# Editing a nanobody against a thioredoxin domain-containing protein

The target is a thioredoxin domain-containing protein from the Parcubacteria group.

Target: MTIMKIIKFTALWCADCIVMRKTWVEISETFPQLEIEEYDFDEHEDVLKNYDVKKVPLTIFLDAEGNEVLRLEGMQNKKDLMEIIEQNLK

Starting nanobody, numbered sequentially along the chain: QVQLQESGGGLVQAGGSLRVSCAASGRTSSIRTVAWFRQAPGKEREFLAAMILKDVKTYGDSVRGRFTISRDYAKNSVDLQLDGLRPEDTAVYYCAAELPVLIRFREELFSYWGQGTQVTVSS

Computed backbone of the complex, before any changes:
């Protein structure tokens, strides 16, 4: 089973989100076939409700059919996050 | 060889809390996925939470917000804090482990299982 898309939720007041910015740049450069969407916690009420977003940072992995396969709350270690992506990206 | 042992189950009143622990022994350095499941009488085994690699955590929909998975490095255990317990949480709670990183948490994907610890929530 493969990951095809990541949806991430962030906010300007979210310190952990800011710390992770370089991690997401590196991910996008390392995995160019991976689609990464970002939504601001304060601006996208319908999307937040659809994914039941309670706090940020939040990272959601979707398969090719758009189904949620993995949901990661809070700050993530770069090495672990990249390893999960590498092992599950087609 | 990996061996898992659950502990911390018991009887608790509705609204209460319990902490269940999964201690691993044997060749534990190769374990990259640890998960908690539960099984109530007459029901299928249900995924609750997983710890992937060092500190990547994910939860099943039914327990998100009530249960918290954590790692105790001193005890080499993966713990599940059960808060806001209800009678329907009554079940045997199982620890499972697998060597590769998993992102789908179906019981058939896990090779190593503990014997389970009973959690009983009274009304």
């Amino acid at each position: 089973m493969t990951i095809m898309k990541i949806i991430k939720f962030t906010a300007l007041w979210c310190a952990d989100c800011i710390v992770m910015r370089k991690t997401w740049v590196e991910i996008s450069e390392t995995f160019p076939q991976l689609e990464i969407e970002e939504y601001d916690f304060d601006e996208h009420e319908d999307v937040l409700k659809n994914y039941d977003v309670k706090k940020v940072p939040l990272t959601i992995f979707l398969d090719a059919e758009g189904n949620e396969v993995l949901r990661l709350e809070g700050m993530q270690n770069k090495k672990d996050l990249m390893e999960i992506i590498e092992q599950n990206l087609k | 060889q990996v061996q898992l042992q659950e502990s911390g189950g018991g009887l608790v009143q509705a609204g209460g809390s319990l902490r269940v622990s999964c201690a691993a022994s044997g060749r534990t350095s190769s374990i990259r996925t640890v998960a908690w499941f539960r099984q109530a009488p007459g029901k299928e085994r249900e995924f609750l939470a997983a710890m992937i690699l060092k500190d990547v955590k994910t939860y099943g929909d039914s327990v998100r917000g009530r249960f918290t998975i954590s790692r105790d490095y001193a005890k080499n255990s993966v713990d599940l804090q059960l808060d806001g317990l209800r009678p329907e949480d009554t079940a045997v709670y199982y620890c499972a482990a697998e060597l590769p990183v998993l992102i789908r948490f179906r019981e058939e994907l896990f090779s190593y299982w503990g014997q389970g610890t009973q959690v009983t929530v009274s009304s």

The structures here are computed, and so is every change in binding: these are predictions, not measurements.

**Mutant 1.** The edit is I103->H, in CDR3. Following I103->H, this binder is predicted to bind the target much more weakly. In the starting design, the binder's I103 sits against the target's I3, V69, L70 and N88, a mostly greasy patch. With H103 the model settles on no reliable arrangement, so no new contacts can be read. A likely reason is polarity: histidine is far less at home than isoleucine against greasy neighbors. The starting design remains the working design.

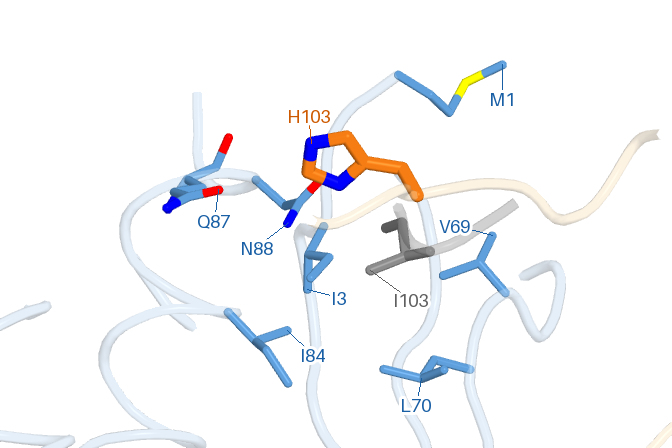
I103->H near the target's V69 and L70, with the old side chain in gray, the new one in orange and the target's residues in blue. Here and below, any dashes link polar atoms that lie close in one sampled model; the discussion ignores those that don't recur across predictions.

**Mutant 2.** The edits are L53->Y + R104->F, in CDR2 and CDR3. If this binder is edited by L53->Y + R104->F, it is predicted to bind the target much less strongly. The binder's L53 had rested on the target's D80, E83 and I84, while R104 touched M1 and V69 and formed a salt bridge with D63. The edited complex has no dependable modelled pose. Phenylalanine carries no charge and cannot keep that salt bridge, which may contribute, but the pair doesn't show which edit does the harm. The working design is unchanged.

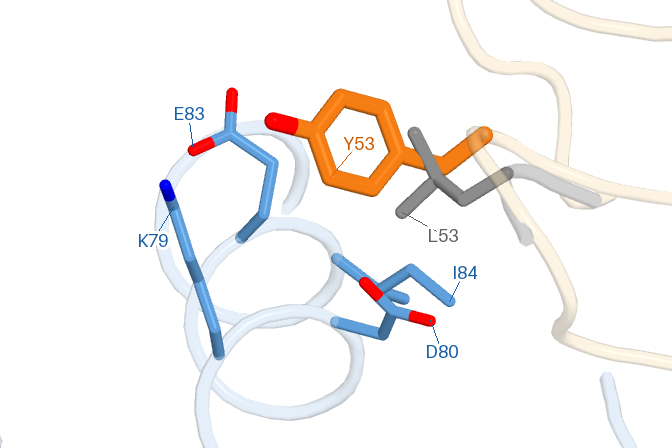
L53->Y beside the target's D80, E83 and I84.

**Mutant 3.** The edits are R32->K + D55->R, in CDR1 and CDR2. With R32->K + D55->R in place, the target is predicted to be engaged better than by the starting design. The binder's K32 keeps the salt bridge to the target's E83 that R32 had. At position 55, an aspartate that only grazed the target's D80 becomes an arginine that forms a salt bridge with D80 and rests on N77. Replacing like charges with opposite ones probably helps, though the edits were not tested apart. Elsewhere, the binder's V101 gains I84, while L53 loses I84 and R104 loses V69. Both edits are carried forward.

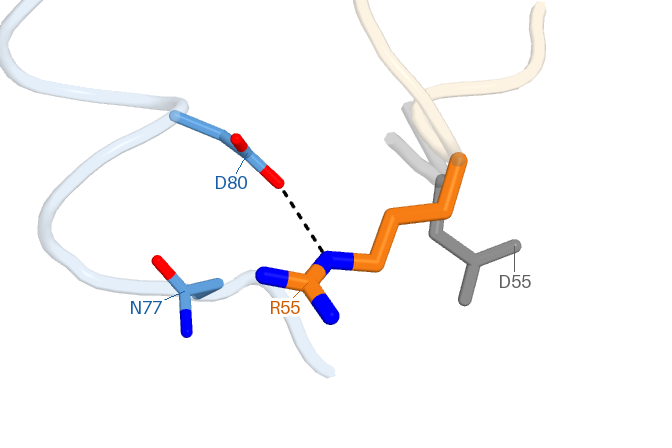
D55->R beside the target's N77 and D80.

**Mutant 4.** The edit is L109->Y, late in CDR3. Following L109->Y, this binder is predicted to bind the target about as strongly as before. The binder's L109 had no lasting contact with the target; Y109 reaches M1, and the binder's R104 regains contact with V69. The larger side chain finds a neighbor, yet the extra contact brings no clear predicted benefit. The edit is not carried forward, and the working design keeps L109.

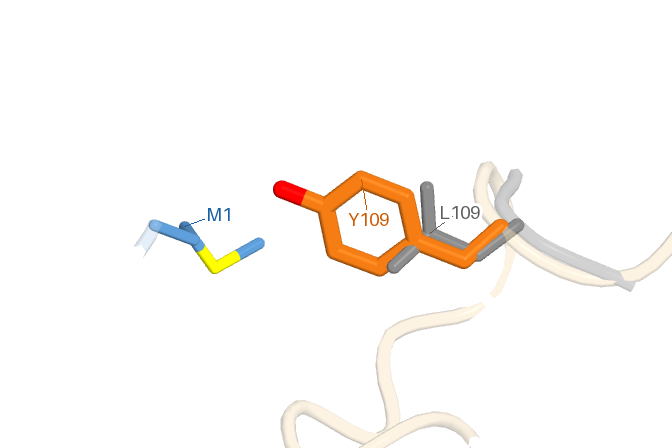
L109->Y beside the target's M1.

**Mutant 5.** The edit is I103->M, in CDR3. If this binder is edited by I103->M, it is predicted to bind the target less strongly. In the working design, the binder's I103 touches the target's M1, I3, V69, L70 and N88. M103 keeps I3, L70 and N88, gains F61, and gives up M1 and V69. Methionine is greasy too, so polarity is not the issue here; its longer, more flexible side chain may simply suit this patch less well. I103 stays.

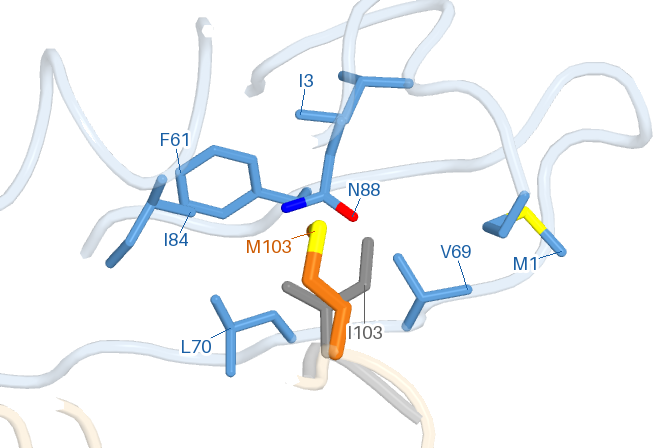
I103->M among the target's I3, F61, V69 and L70.

**Mutant 6.** The edits are T58->D + I103->F, in CDR2 and CDR3. With T58->D + I103->F in place, the target is predicted to be engaged much worse than by the working design. The binder's T58 had rested on the target's L70, its side chain hydrogen-bonding to the backbone of R71, and I103 had covered its greasy patch. No trustworthy pose emerges for the double mutant. Aspartate puts a charge beside greasy L70, and phenylalanine is bulkier than isoleucine; either could hurt, and the pair leaves the blame open. Neither edit is kept.

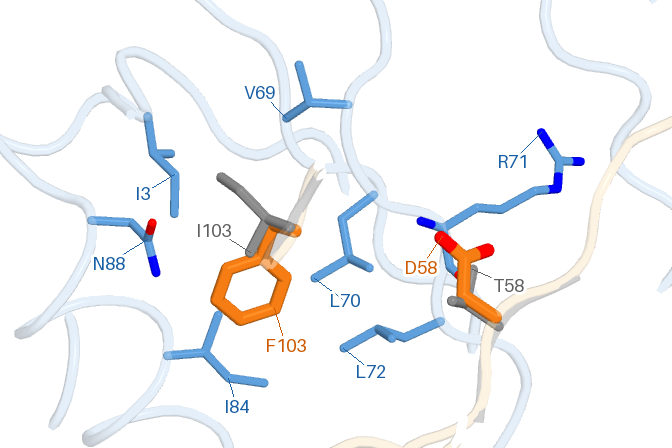
I103->F and T58->D near the target's V69, L70 and R71.

**Mutant 7.** The edit is F105->L, in CDR3. Following F105->L, this binder is predicted to bind the target more strongly. The binder's F105 lies against the target's L70, whereas the smaller L105 only grazes it. Direct contact therefore shrinks while predicted binding improves, and the contacts do not explain why. The edit is carried forward, so the working design now has K32, R55 and L105.

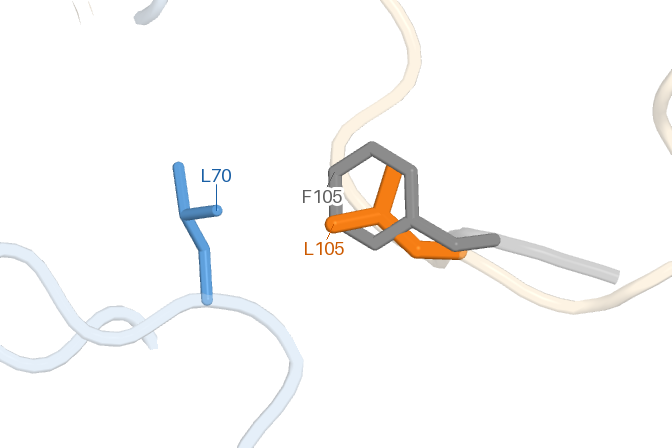
F105->L beside the target's L70.

**Mutant 8.** The edit is L53->A, in CDR2. If this binder is edited by L53->A, it is predicted to bind the target less strongly. The binder's L53 rests on the target's D80 and E83; A53 makes only slight contact with D80, E83 and I84. The binder's V101 partly compensates, touching E83 and making a backbone hydrogen bond to N88. The likely cost is size: alanine is too small to cover what leucine covers. L53 stays.

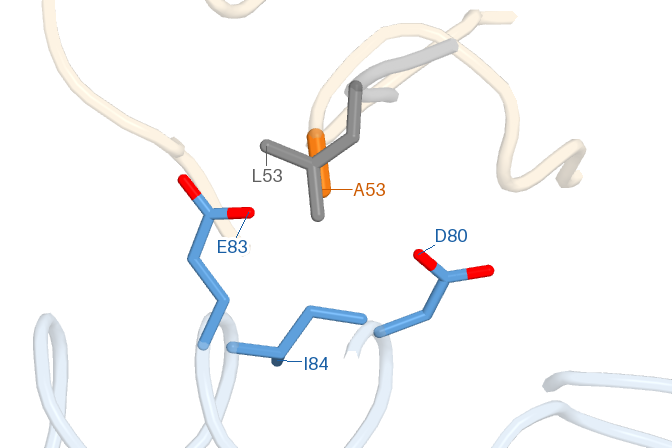
L53->A beside the target's D80, E83 and I84.

**Mutant 9.** The edit is P100->R, in CDR3. With P100->R in place, the target is predicted to be engaged better than by the working design. Neither the binder's P100 nor its R100 has a lasting contact with the target. Around them, the backbone hydrogen bond from the binder's V101 moves from the target's Q87 to N88, and the salt bridge between the binder's K32 and the target's E83 disappears. These shifts do not clearly account for the gain, which remains unexplained. R100 is carried forward.

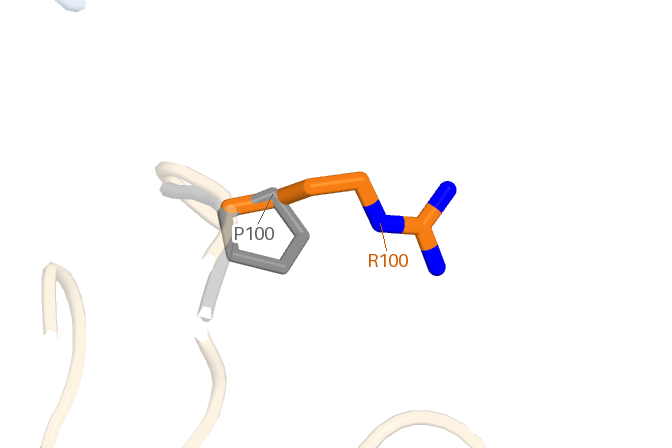
P100->R, with no target residue close enough to be drawn.

**Mutant 10.** The edits are K57->L + T58->P, neighbors in CDR2. Following K57->L + T58->P, this binder is predicted to bind the target much more weakly. The binder's K57 had only brushed the target's R71 and L72, while T58 touched L70 and hydrogen-bonded to the backbone of R71. The edited complex gives no reliable pose. Proline's side chain cannot make threonine's hydrogen bond, a plausible part of the loss, though the two edits are not separated. The working design keeps K57 and T58.

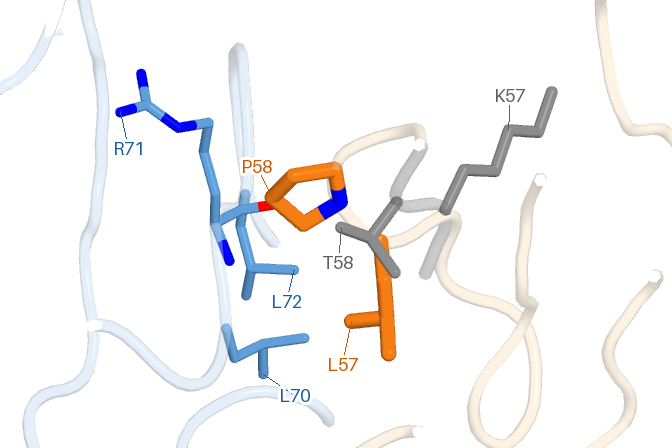
T58->P and K57->L near the target's L70, R71 and L72.

**Mutant 11.** The edits are I52->T + L53->G, also in CDR2. If this binder is edited by I52->T + L53->G, it is predicted to bind the target much less strongly. The binder's I52 had rested on the target's L70 and I84, and L53 on D80 and E83. Afterwards, the model offers no pose worth reading. Both edits strip away greasy surface, which probably matters, but their shares cannot be told apart. Both are dropped.

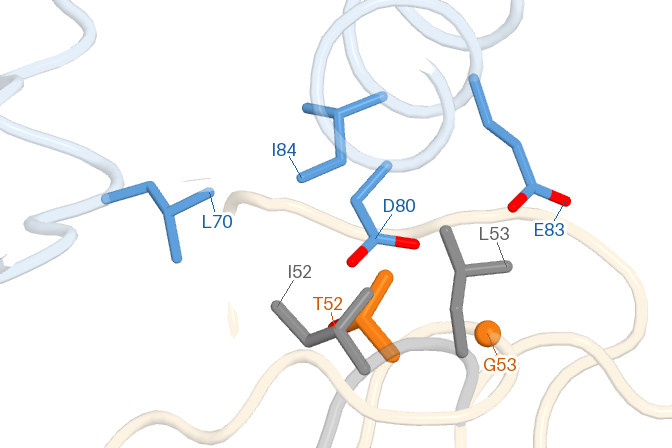
L53->G and I52->T near the target's L70, D80, E83 and I84.

**Mutant 12.** The edit is V56->A, in CDR2. With V56->A in place, the target is predicted to be engaged much worse than by the working design. The binder's V56 touches the target's L72, D80 and I84; A56 keeps only L72. The binder's R55 also trades its salt bridge with D80 for a backbone hydrogen bond, and V101 loses its backbone hydrogen bond to N88. New contacts appear, a backbone hydrogen bond from K54 to D80 and a salt bridge from K32 to E83, but they do not rescue the prediction. Alanine is probably too small here. V56 stays.

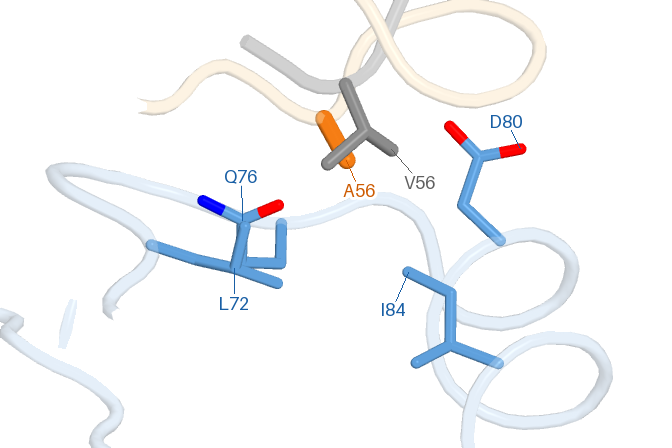
V56->A near the target's L72, D80 and I84.

**Mutant 13.** The edit is T58->I, in CDR2. Following T58->I, this binder is predicted to bind the target much more weakly. The binder's I58 still rests on the target's L70, as T58 did, but the side chain's hydrogen bond to the backbone of R71 is gone. Isoleucine has no polar group to make it, and that loss is the likeliest cause. Smaller shifts nearby include the binder's I52 losing L70. T58 stays.

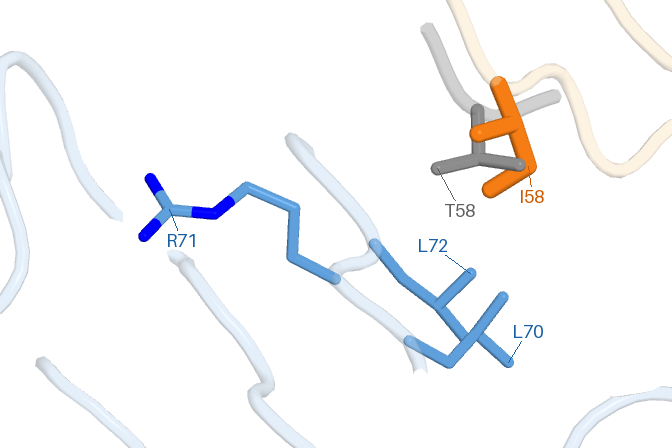
T58->I near the target's L70, R71 and L72.

**Mutant 14.** The edit is L53->F, in CDR2. If this binder is edited by L53->F, it is predicted to bind the target much less strongly. The binder's F53 keeps the contacts L53 had with the target's D80 and E83, and adds I84. The contact list thus looks better while the prediction is much worse. The bulkier aromatic ring may fit poorly, but the contacts themselves do not show it. L53 stays.

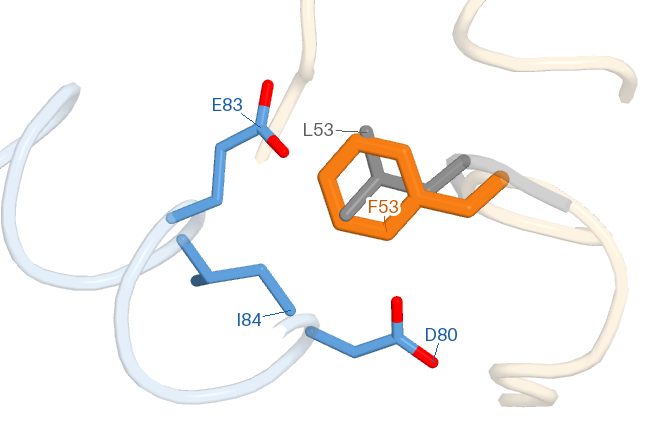
L53->F beside the target's D80, E83 and I84.

**Mutant 15.** The edits are R55->E + V56->I, in CDR2. With R55->E + V56->I in place, the target is predicted to be engaged much worse than by the working design. The binder's R55 had a salt bridge with the target's D80; E55 barely meets it. I56 touches the same L72, D80 and I84 that V56 did. The binder's V101 also loses its backbone hydrogen bond to N88. Setting a negative charge near D80 is a likely problem, though I56 cannot be cleared without a separate test. Both edits are dropped.

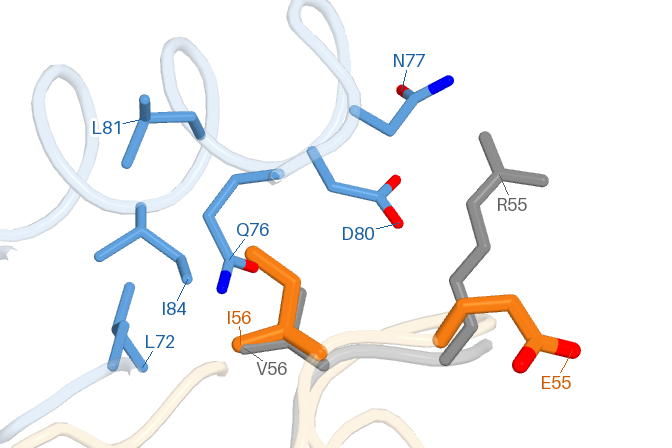
V56->I and R55->E near the target's L72, N77, D80 and I84.

**Mutant 16.** The edit is I52->Y, in CDR2. Following I52->Y, this binder is predicted to bind the target much more weakly. The binder's Y52 still touches the target's L70 but loses I84. The binder's K32 regains its salt bridge with E83, and V101 gains a backbone hydrogen bond to Q87, without making up the difference. Tyrosine is larger and more polar than isoleucine, which probably suits this greasy spot less. I52 stays.

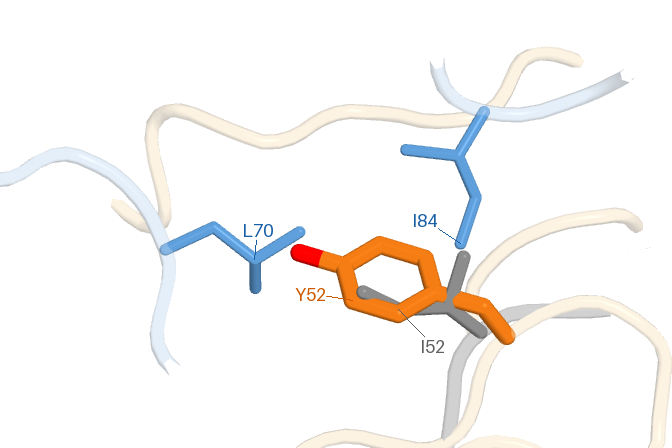
I52->Y near the target's L70 and I84.

**Mutant 17.** The edit is V101->L, in CDR3. If this binder is edited by V101->L, it is predicted to bind the target less strongly. The binder's L101 keeps the target's I84 and Q87 and adds E83, but the backbone hydrogen bond to N88 goes. The binder's I52 also loses I84, while K32 regains its salt bridge with E83. The slightly larger side chain may disturb a close fit. V101 stays.

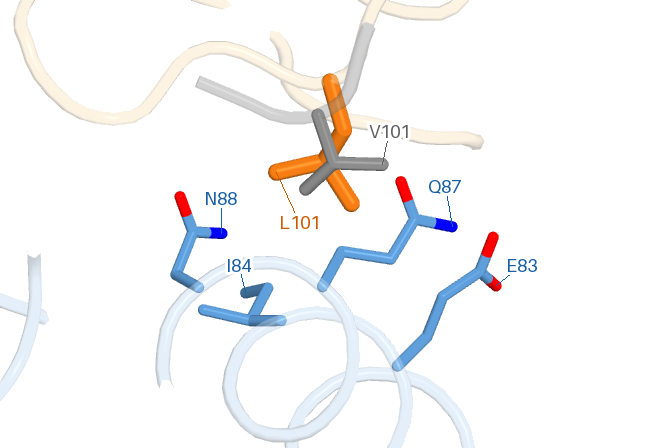
V101->L near the target's E83, I84, Q87 and N88.

The best design overall is the starting nanobody with R32->K, D55->R, P100->R and F105->L, and it is predicted to bind much more strongly than the start.

Final design: QVQLQESGGGLVQAGGSLRVSCAASGRTSSIKTVAWFRQAPGKEREFLAAMILKRVKTYGDSVRGRFTISRDYAKNSVDLQLDGLRPEDTAVYYCAAELRVLIRLREELFSYWGQGTQVTVSS

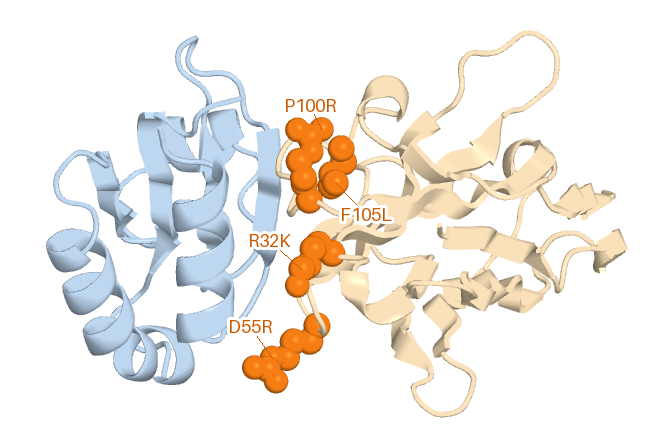
The whole final complex, with the target in pale blue, the binder in pale orange and the side chains that differ from the start as orange spheres.

**What this target wants from a binder.** The predictions favor a compact, greasy core with charges placed around it. In CDR2, I52 should stay greasy to meet the target's L70 and I84, and V56 needs more bulk than alanine to reach L72, D80 and I84. Position 53 favors leucine: alanine is predicted to be weaker and phenylalanine much weaker. T58 needs both its contact with L70 and its side chain's hydrogen bond to the backbone of R71, since isoleucine keeps only the first. In CDR3, I103 suits the patch around I3, V69 and L70 better than histidine or methionine, and V101 is preferred to leucine.

As for charge, a positive side chain at 55 suits the target's D80, and a negative one is best avoided, though both signs were tested only alongside other edits. R104 pairs with D63 and seems worth keeping, on similarly shared evidence. The gains from L105 and R100 are worth using, but the contacts do not explain them. More contact is not a reliable guide either: F53 and L101 each touch an extra target residue, and both are predicted to bind less well.